A helical minibinder for a bacterial DUF86 domain-containing protein

The starting design was an 84-residue minibinder that laid its second and third helices against a largely helical face of the target, a bacterial DUF86 domain-containing protein. All structures and outcomes described here were predicted computationally, and none has been tested by experiment.

Target sequence: MLPEARDAAHLWDMIEAARRIQKYTERLTLDRYLKDDMVQSAVERRLEILGEAARRVSDPFKRSHPEIPRQKIIAQRNVLAHE

Starting binder sequence: MKTREERLRELIEELEEAVRELAESGEPPDSPAMIRASDFLEGARVLLAELEERGEIDEEAFRAFYRAALRLLIYFRALQRARQ

Predicted complex (target, then binder):
């Protein structure tokens, strides 16, 4: 599998996990969610999948670009927003 | 007018604040809540980096991720209140 295809697959796994979390919870109040251990377990599992996929996408980037902190990225966009 | 990147960045900042407040209220750093928050925040940061780098993400995918984040934020803030 090509590296770009592998990263895209991990991104899809992240997004799909988020979609399932929204689907599981979109019609629940917080009170109902806290009382439904089956939905809680499903959401917890999707969060684990989301985090694992994210780590697989970000590992090579983090190792090769340790000097790109979030603050620098935010500062660059803030300059553009002020124009 | 807020871009998708600006909205996601603001949400990440709110989640980081909620996680910081939960930790200050005594939540152990290895608790399930803190681990799940870390998992989600890693995903959110990857998504933000992808938006900034390519600028191309399906709007439905962004909305699903953004709405899941809002629900998690509400949940983490409720946990903080319950511990007080």
């Amino acid at each position: 599998m090509l590296p770009e295809a592998r990263d895209a697959a991990h991104l899809w796994d992240m997004i799909e996990a988020a979609r399932r979390i929204q689907k599981y919870t979109e019609r629940l109040t917080l009170d109902r969610y806290l009382k439904d251990d089956m939905v809680q377990s499903a959401v917890e599992r999707r969060l684990e999948i989301l985090g694992e996929a994210a780590r697989r996408v970000s590992d090579p980037f983090k190792r090769s670009h340790p000097e790109i902190p979030r603050q620098k990225i935010i500062a660059q966009r803030n300059v553009l927003a002020h124009e | 007018m807020k871009t998708r990147e600006e909205r996601l960045r603001e949400l990440i900042e709110e989640l980081e604040e909620a996680v910081r407040e939960l930790a200050e209220s005594g939540e152990p750093p290895d608790s399930p809540a803190m681990i799940r928050a870390s998992d989600f925040l890693e995903g959110a940061r990857v998504l933000l980096a992808e938006l900034e780098e390519r600028g191309e993400i399906d709007e439905e995918a962004f909305r699903a991720f953004y709405r899941a984040a809002l629900r998690l934020l509400i949940y983490f803030r409720a946990l903080q209140r319950a511990r007080q």

The binder's F40, V46, F65, A68 and L72 covered a nonpolar patch formed by target M14, A18, I21, L47, L50, A54 and V57. At the edges, binder D39 and E42 formed salt bridges with target R55, and binder D58 with target R19. Every mutation below was in the binder, and each round was compared with the parent, the best design up to that point.

Round 1 introduced A18→V/R36→H/G43→A, and predicted affinity rose sharply. Glycine 43 had hardly reached the target, whereas alanine rested against target M14 and L50. The added methyl group plausibly filled a small gap and steadied the helix, though it was not tested alone. H36 kept the arginine's contacts with target E44 and L47, and binder position 18 stayed outside the interface. Binder L47, F65 and L72 gained nonpolar contacts, while the D58 salt bridge disappeared. This variant became the parent.

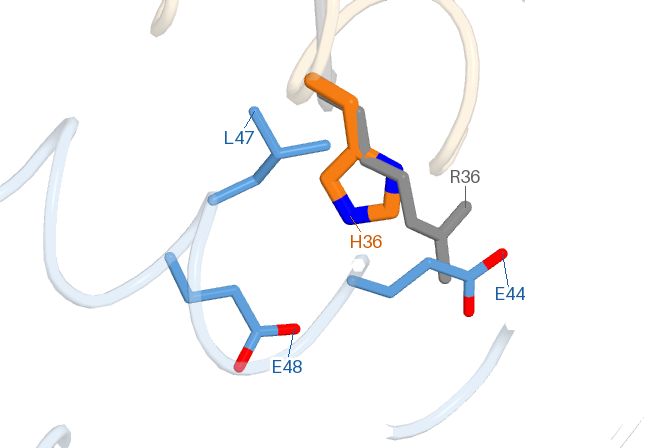
R36→H beside target E44, L47 and E48, with the old side chain gray, the new one orange and target residues blue. The close-ups each come from a single predicted structure, whose polar contacts are dashed; the description keeps to bonds found in a majority of the models.

In round 2, F40→D/E60→S/R71→Q was strongly disfavored by the calculation, which could not place the binder reliably. F40 had lain on target L47 and L50, where aspartate would be costly to strip of water. E60's salt bridge to target R19 and R71's hydrogen bond to the backbone of target T25 were also at stake.

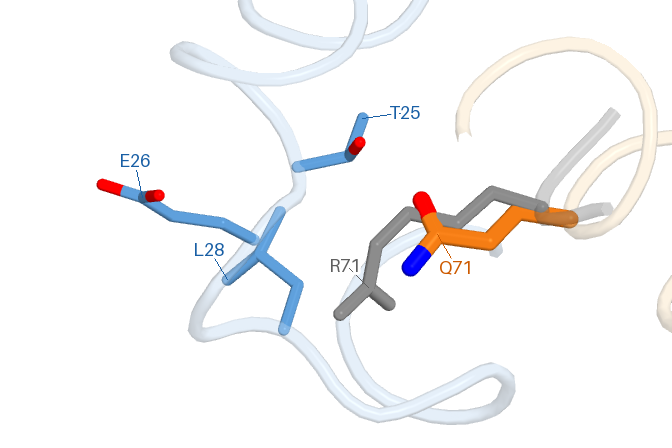
R71→Q laid onto the parent's pose, near target T25, E26 and L28.

Round 3, R4→Q/L72→A/A82→L, underperformed in silico. Positions 4 and 82 made no lasting target contact before or after. L72 had spanned target I21 and L47, and alanine reached neither, so a hollow in the interface was the likeliest cause.

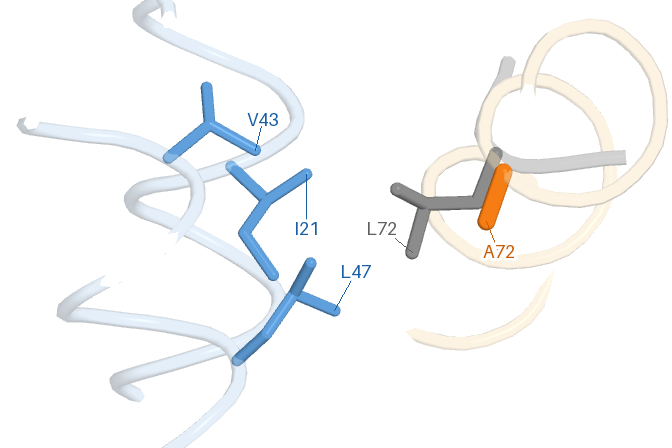
L72→A with target I21, V43 and L47.

With I74→K/Y75→W/A78→W in round 4, predicted affinity fell steeply. Lysine gave up isoleucine's contact with target L30. The tryptophans only matched their predecessors, W75 meeting target T25, L30 and Y33, and W78 meeting target L30. Binder F65 and L72 each lost a contact, suggesting that the extra bulk disturbed the seating of the third helix.

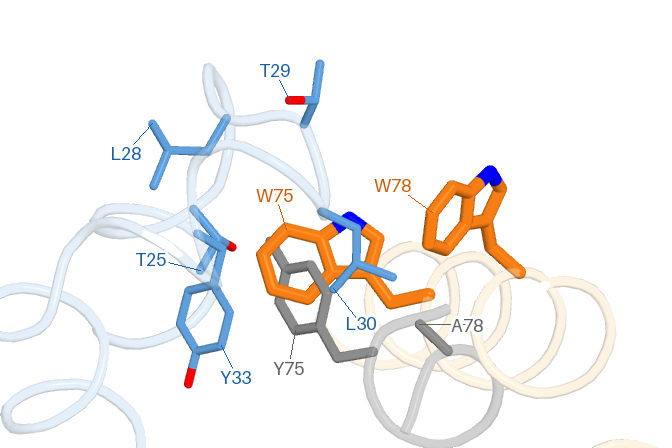
Y75→W/A78→W with target T25, L30 and Y33.

Round 5 combined D39→E/F40→R/E42→R/L72→I and underperformed badly in silico, leaving the binding mode uncertain. Arginine put a charge where F40 had covered the target's leucines. A second arginine replaced E42, which had hydrogen-bonded to target S58, and may have been repelled by nearby target R55.

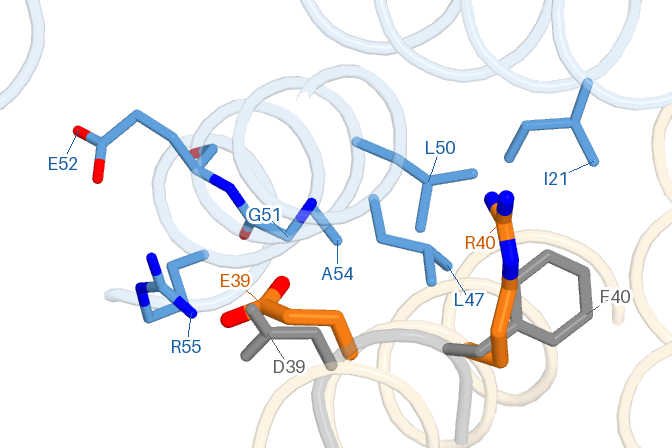
D39→E/F40→R laid onto the parent's pose, near target L47, L50 and R55.

After D39→E/F40→M/E42→K/A43→I in round 6, predicted affinity was essentially unchanged. E39 traded the salt bridge with target R55 for contact with target L47, M40 held only that same leucine, and K42 found no steady partner. The larger I43 met target L50 and G51, and the binder shifted. New contacts with target Y33, Q40 and E44 seemed to offset losses at target L11, M14 and V57. The parent was retained.

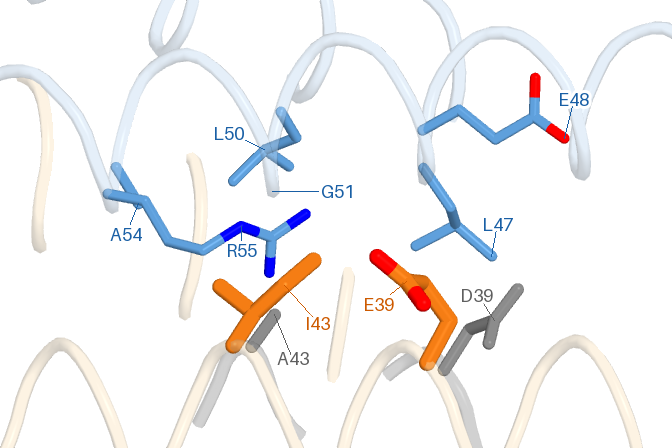
D39→E/A43→I near target L47, L50, G51 and R55, with the parent laid onto the new pose.

The calculation heavily disfavored round 7, E42→F/E50→K/R71→Y, and gave no dependable complex. E42 and R71 had supplied hydrogen bonds to target S58 and the target T25 backbone, which rigid rings might not reproduce. The charge was also reversed at binder position 50, beside target L11.

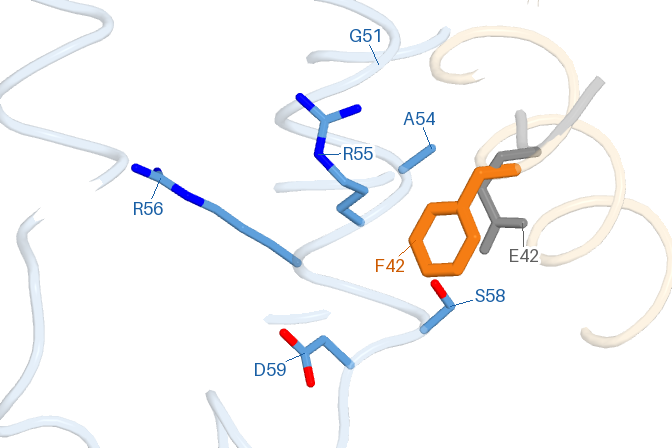
E42→F laid onto the parent's pose, near target A54, R55 and S58.

Round 8 brought H36→Q/L47→P/Y75→Q and a large decrease in predicted affinity, with no trustworthy placement. Binder L47 had touched target M14, and proline there would probably distort the second helix. Glutamine also offered less nonpolar surface than Y75 had presented to target T25, L30 and Y33.

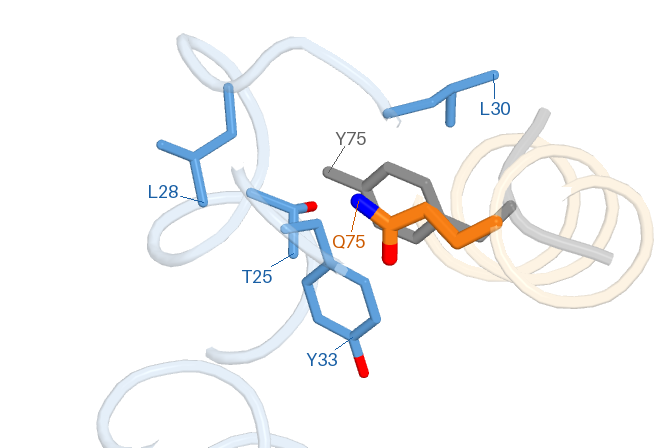
Y75→Q with target T25, L30 and Y33.

In round 9, H36→R/D39→I/A43→G/L72→Y fell far below the parent in silico, and its position on the target was unresolved. It reversed both interface mutations of round 1, removed the charge that paired with target R55, and put a larger ring where L72 had fitted between target I21 and L47. Any of these could have contributed.

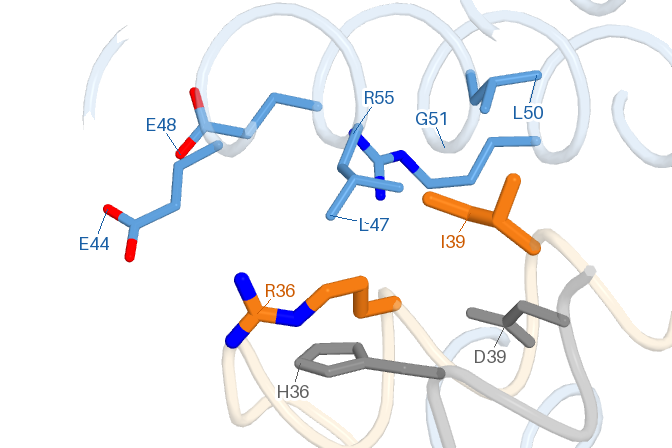
D39→I/H36→R with target E44, L47, G51 and R55.

Predicted affinity dropped markedly with round 10, E50→Y/A61→E/F65→L/L72→D, and no firm orientation emerged. A61 and L72 had faced the target's nonpolar I15, I21 and L47, so both new carboxylates probably lacked partners. Leucine also shrank the side chain that had covered target I15 and A18.

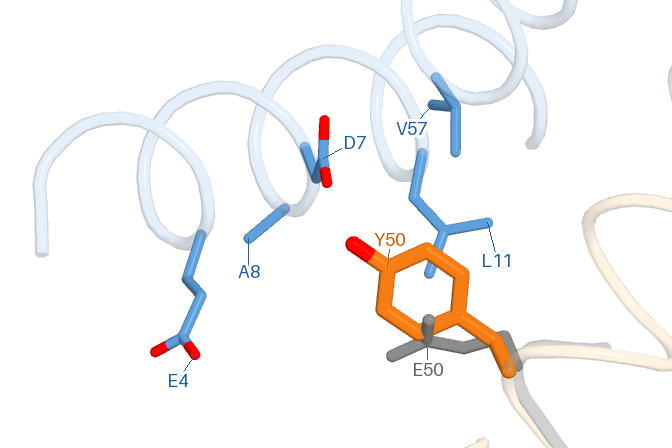
E50→Y laid onto the parent's pose, near target D7, A8 and L11.

Round 11, F40→L/R67→S/L72→F/Y75→R, was strongly disfavored by the calculation and could not be placed with confidence. R67 had only grazed target Q22. Positions 40 and 72 stayed hydrophobic but changed shape around target L47, while position 75 became charged beside target L30 and Y33. Hydrophobicity alone may not have sufficed.

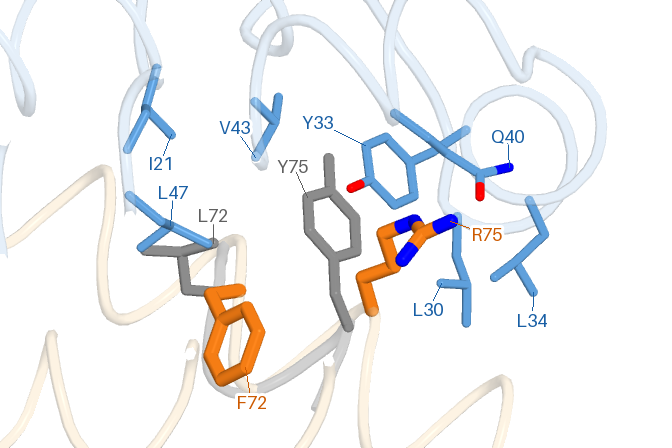
Y75→R/L72→F laid onto the parent's pose, near target I21, L30, Y33 and L47.

For L47→V/E60→A/F65→E/A68→L in round 12, predicted affinity again decreased greatly, without a reliable structure. A68 had sat close against target A18 and I21, perhaps leaving no room for leucine. Glutamate replaced the F65 ring on a nonpolar surface, and alanine could not maintain E60's salt bridge with target R19.

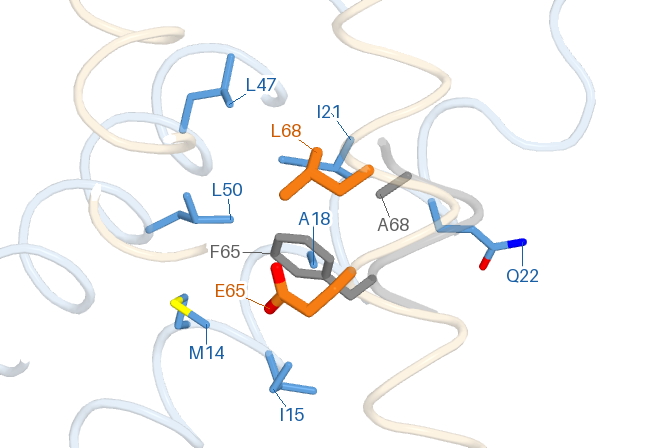
A68→L/F65→E laid onto the parent's pose, near target I15, A18 and I21.

Round 13 tried D39→N/E42→L/A64→T, which outperformed the parent in silico. N39 stayed against target G51 and exchanged a salt bridge for hydrogen bonds to target R55 and the backbone of target L47. Unlike aspartate, asparagine can donate to a backbone carbonyl. L42 gave up the bond to target S58 and lay against target A54 and R55, whose long stem offers nonpolar surface. T64 touched target R19 as alanine had. Although binder F65 and A68 each lost a contact, all three mutations were carried forward.

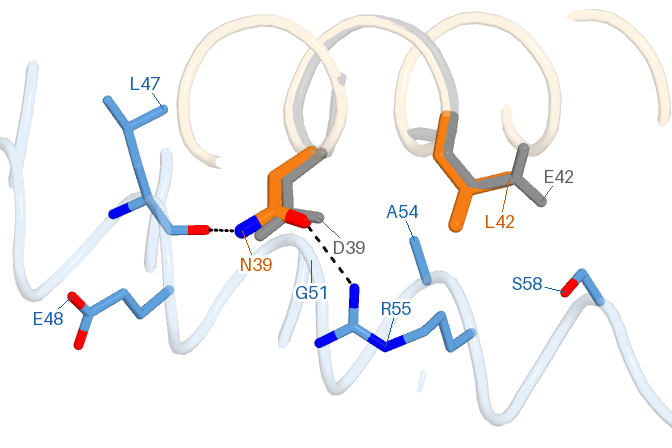
D39→N/E42→L near target L47, G51, A54 and R55, with the previous parent laid onto the new pose.

In round 14, E13→Q/R45→S/F65→I/Y75→M underperformed by a wide margin in silico, with an ill-defined complex. Binder E13 and R45 had no steady target partners. Suspicion therefore fell on reshaping F65, against target I15, and Y75, against target T25, L30 and Y33, although effects on the binder's fold remained possible.

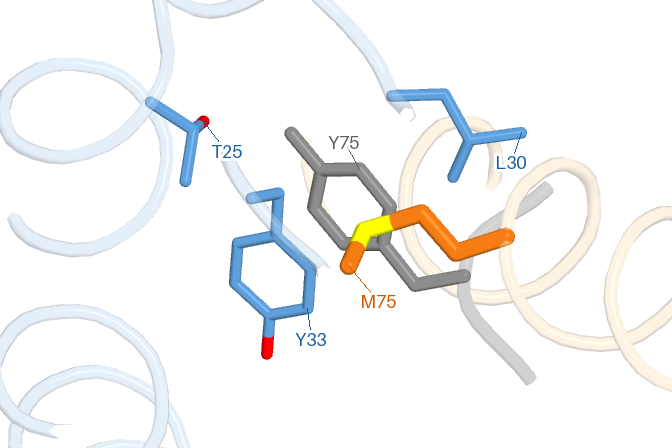
Y75→M laid onto the parent's pose, near target T25, L30 and Y33.

Predicted affinity increased in round 15, with E21→L/I35→R/F40→Y/Y75→I. Where isoleucine 35 had made no lasting contact, arginine formed a salt bridge with target E48, a plausible source of the gain. Y40 preserved the ring's contacts with target L47 and L50, and binder L21 lay outside the interface. I75 kept only target Y33 of tyrosine's partners, showing that a ring was not essential there. This variant became the parent.

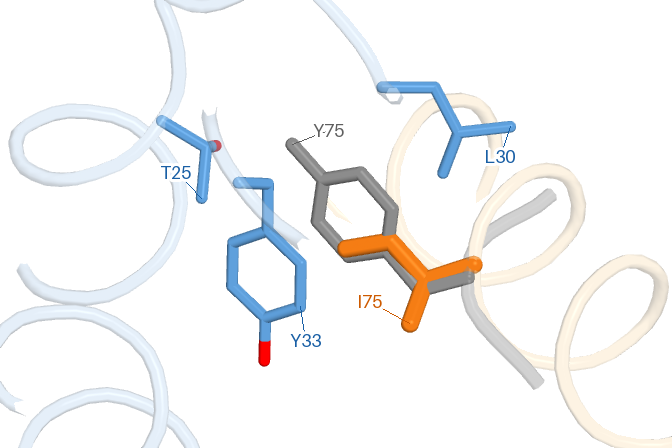
Y75→I with target T25, L30 and Y33.

Round 16, A61→G/L72→K/A78→K, lowered predicted affinity substantially. K72 left target I21 and L47 to hydrogen-bond with target Y33, G61 only brushed target I15, and K78 still touched target L30. The binder moved, and its A43 and L47 lost target M14. The new polar bond apparently could not repay the lost nonpolar contact.

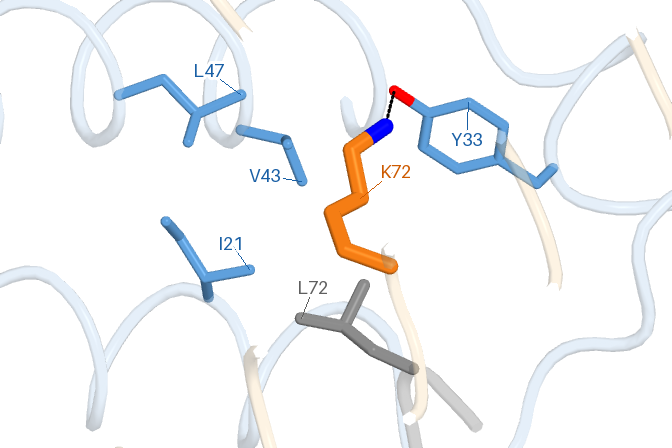
L72→K with target I21, Y33, V43 and L47.

In round 17, H36→R/N39→S/L42→E was strongly disfavored by the calculation and yielded no credible placement. H36 had by then acquired a hydrogen bond to target E48, serine was probably too short to span N39's partners, and glutamate displaced the leucine on target A54 and R55. Since R36 and E42 both occurred in the starting design, the contacts did not fully explain so large a loss.

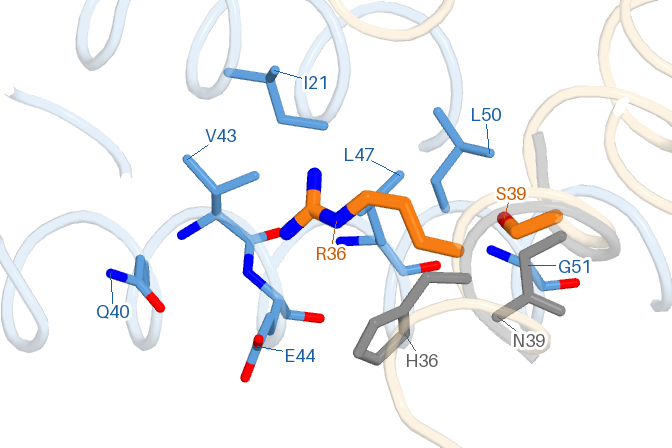
H36→R/N39→S laid onto the parent's pose, near target E44, L47 and G51.

The best design was that of round 15, carrying the mutations of rounds 1, 13 and 15. Its predicted affinity was far above that of the start, and its interface was modelled with confidence.

Final binder sequence: MKTREERLRELIEELEEVVRLLAESGEPPDSPAMRHASNYLLAARVLLAELEERGEIDEEAFRTFYRAALRLLIIFRALQRARQ

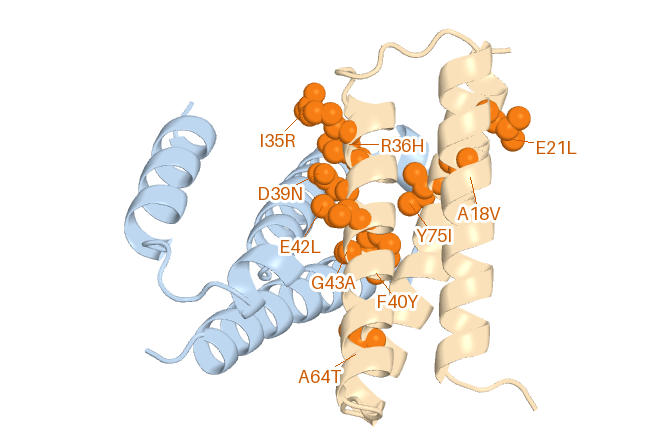
The final complex, with the target pale blue, the binder pale orange and side chains that differ from the start as orange spheres.

The predictions favored a closely fitted nonpolar center, although grouped mutations left individual contributions uncertain. In the binder, this meant an aromatic ring at 40 over target L47 and L50, leucine at 72 between target I21 and L47, and phenylalanine at 65 against target I15. Alanines suited the close approaches at binder positions 43, 61 and 68. Binder L42, V46 and L47 covered the surface from target A54 to M14, while binder I74, I75 and A78 met target L30 and Y33.

Around the rim, the predictions favored polar groups with specific partners: binder R35 and H36 for target E48, binder N39 for target R55 and the L47 backbone, binder E60 for target R19, and binder R71 for the backbone of target T25 and L28. They disfavored variants with charges at binder positions 40, 65, 72 or 74, any tested replacement of L72 or F65, proline in the second helix, or added bulk at 68 or at 75 and 78 together.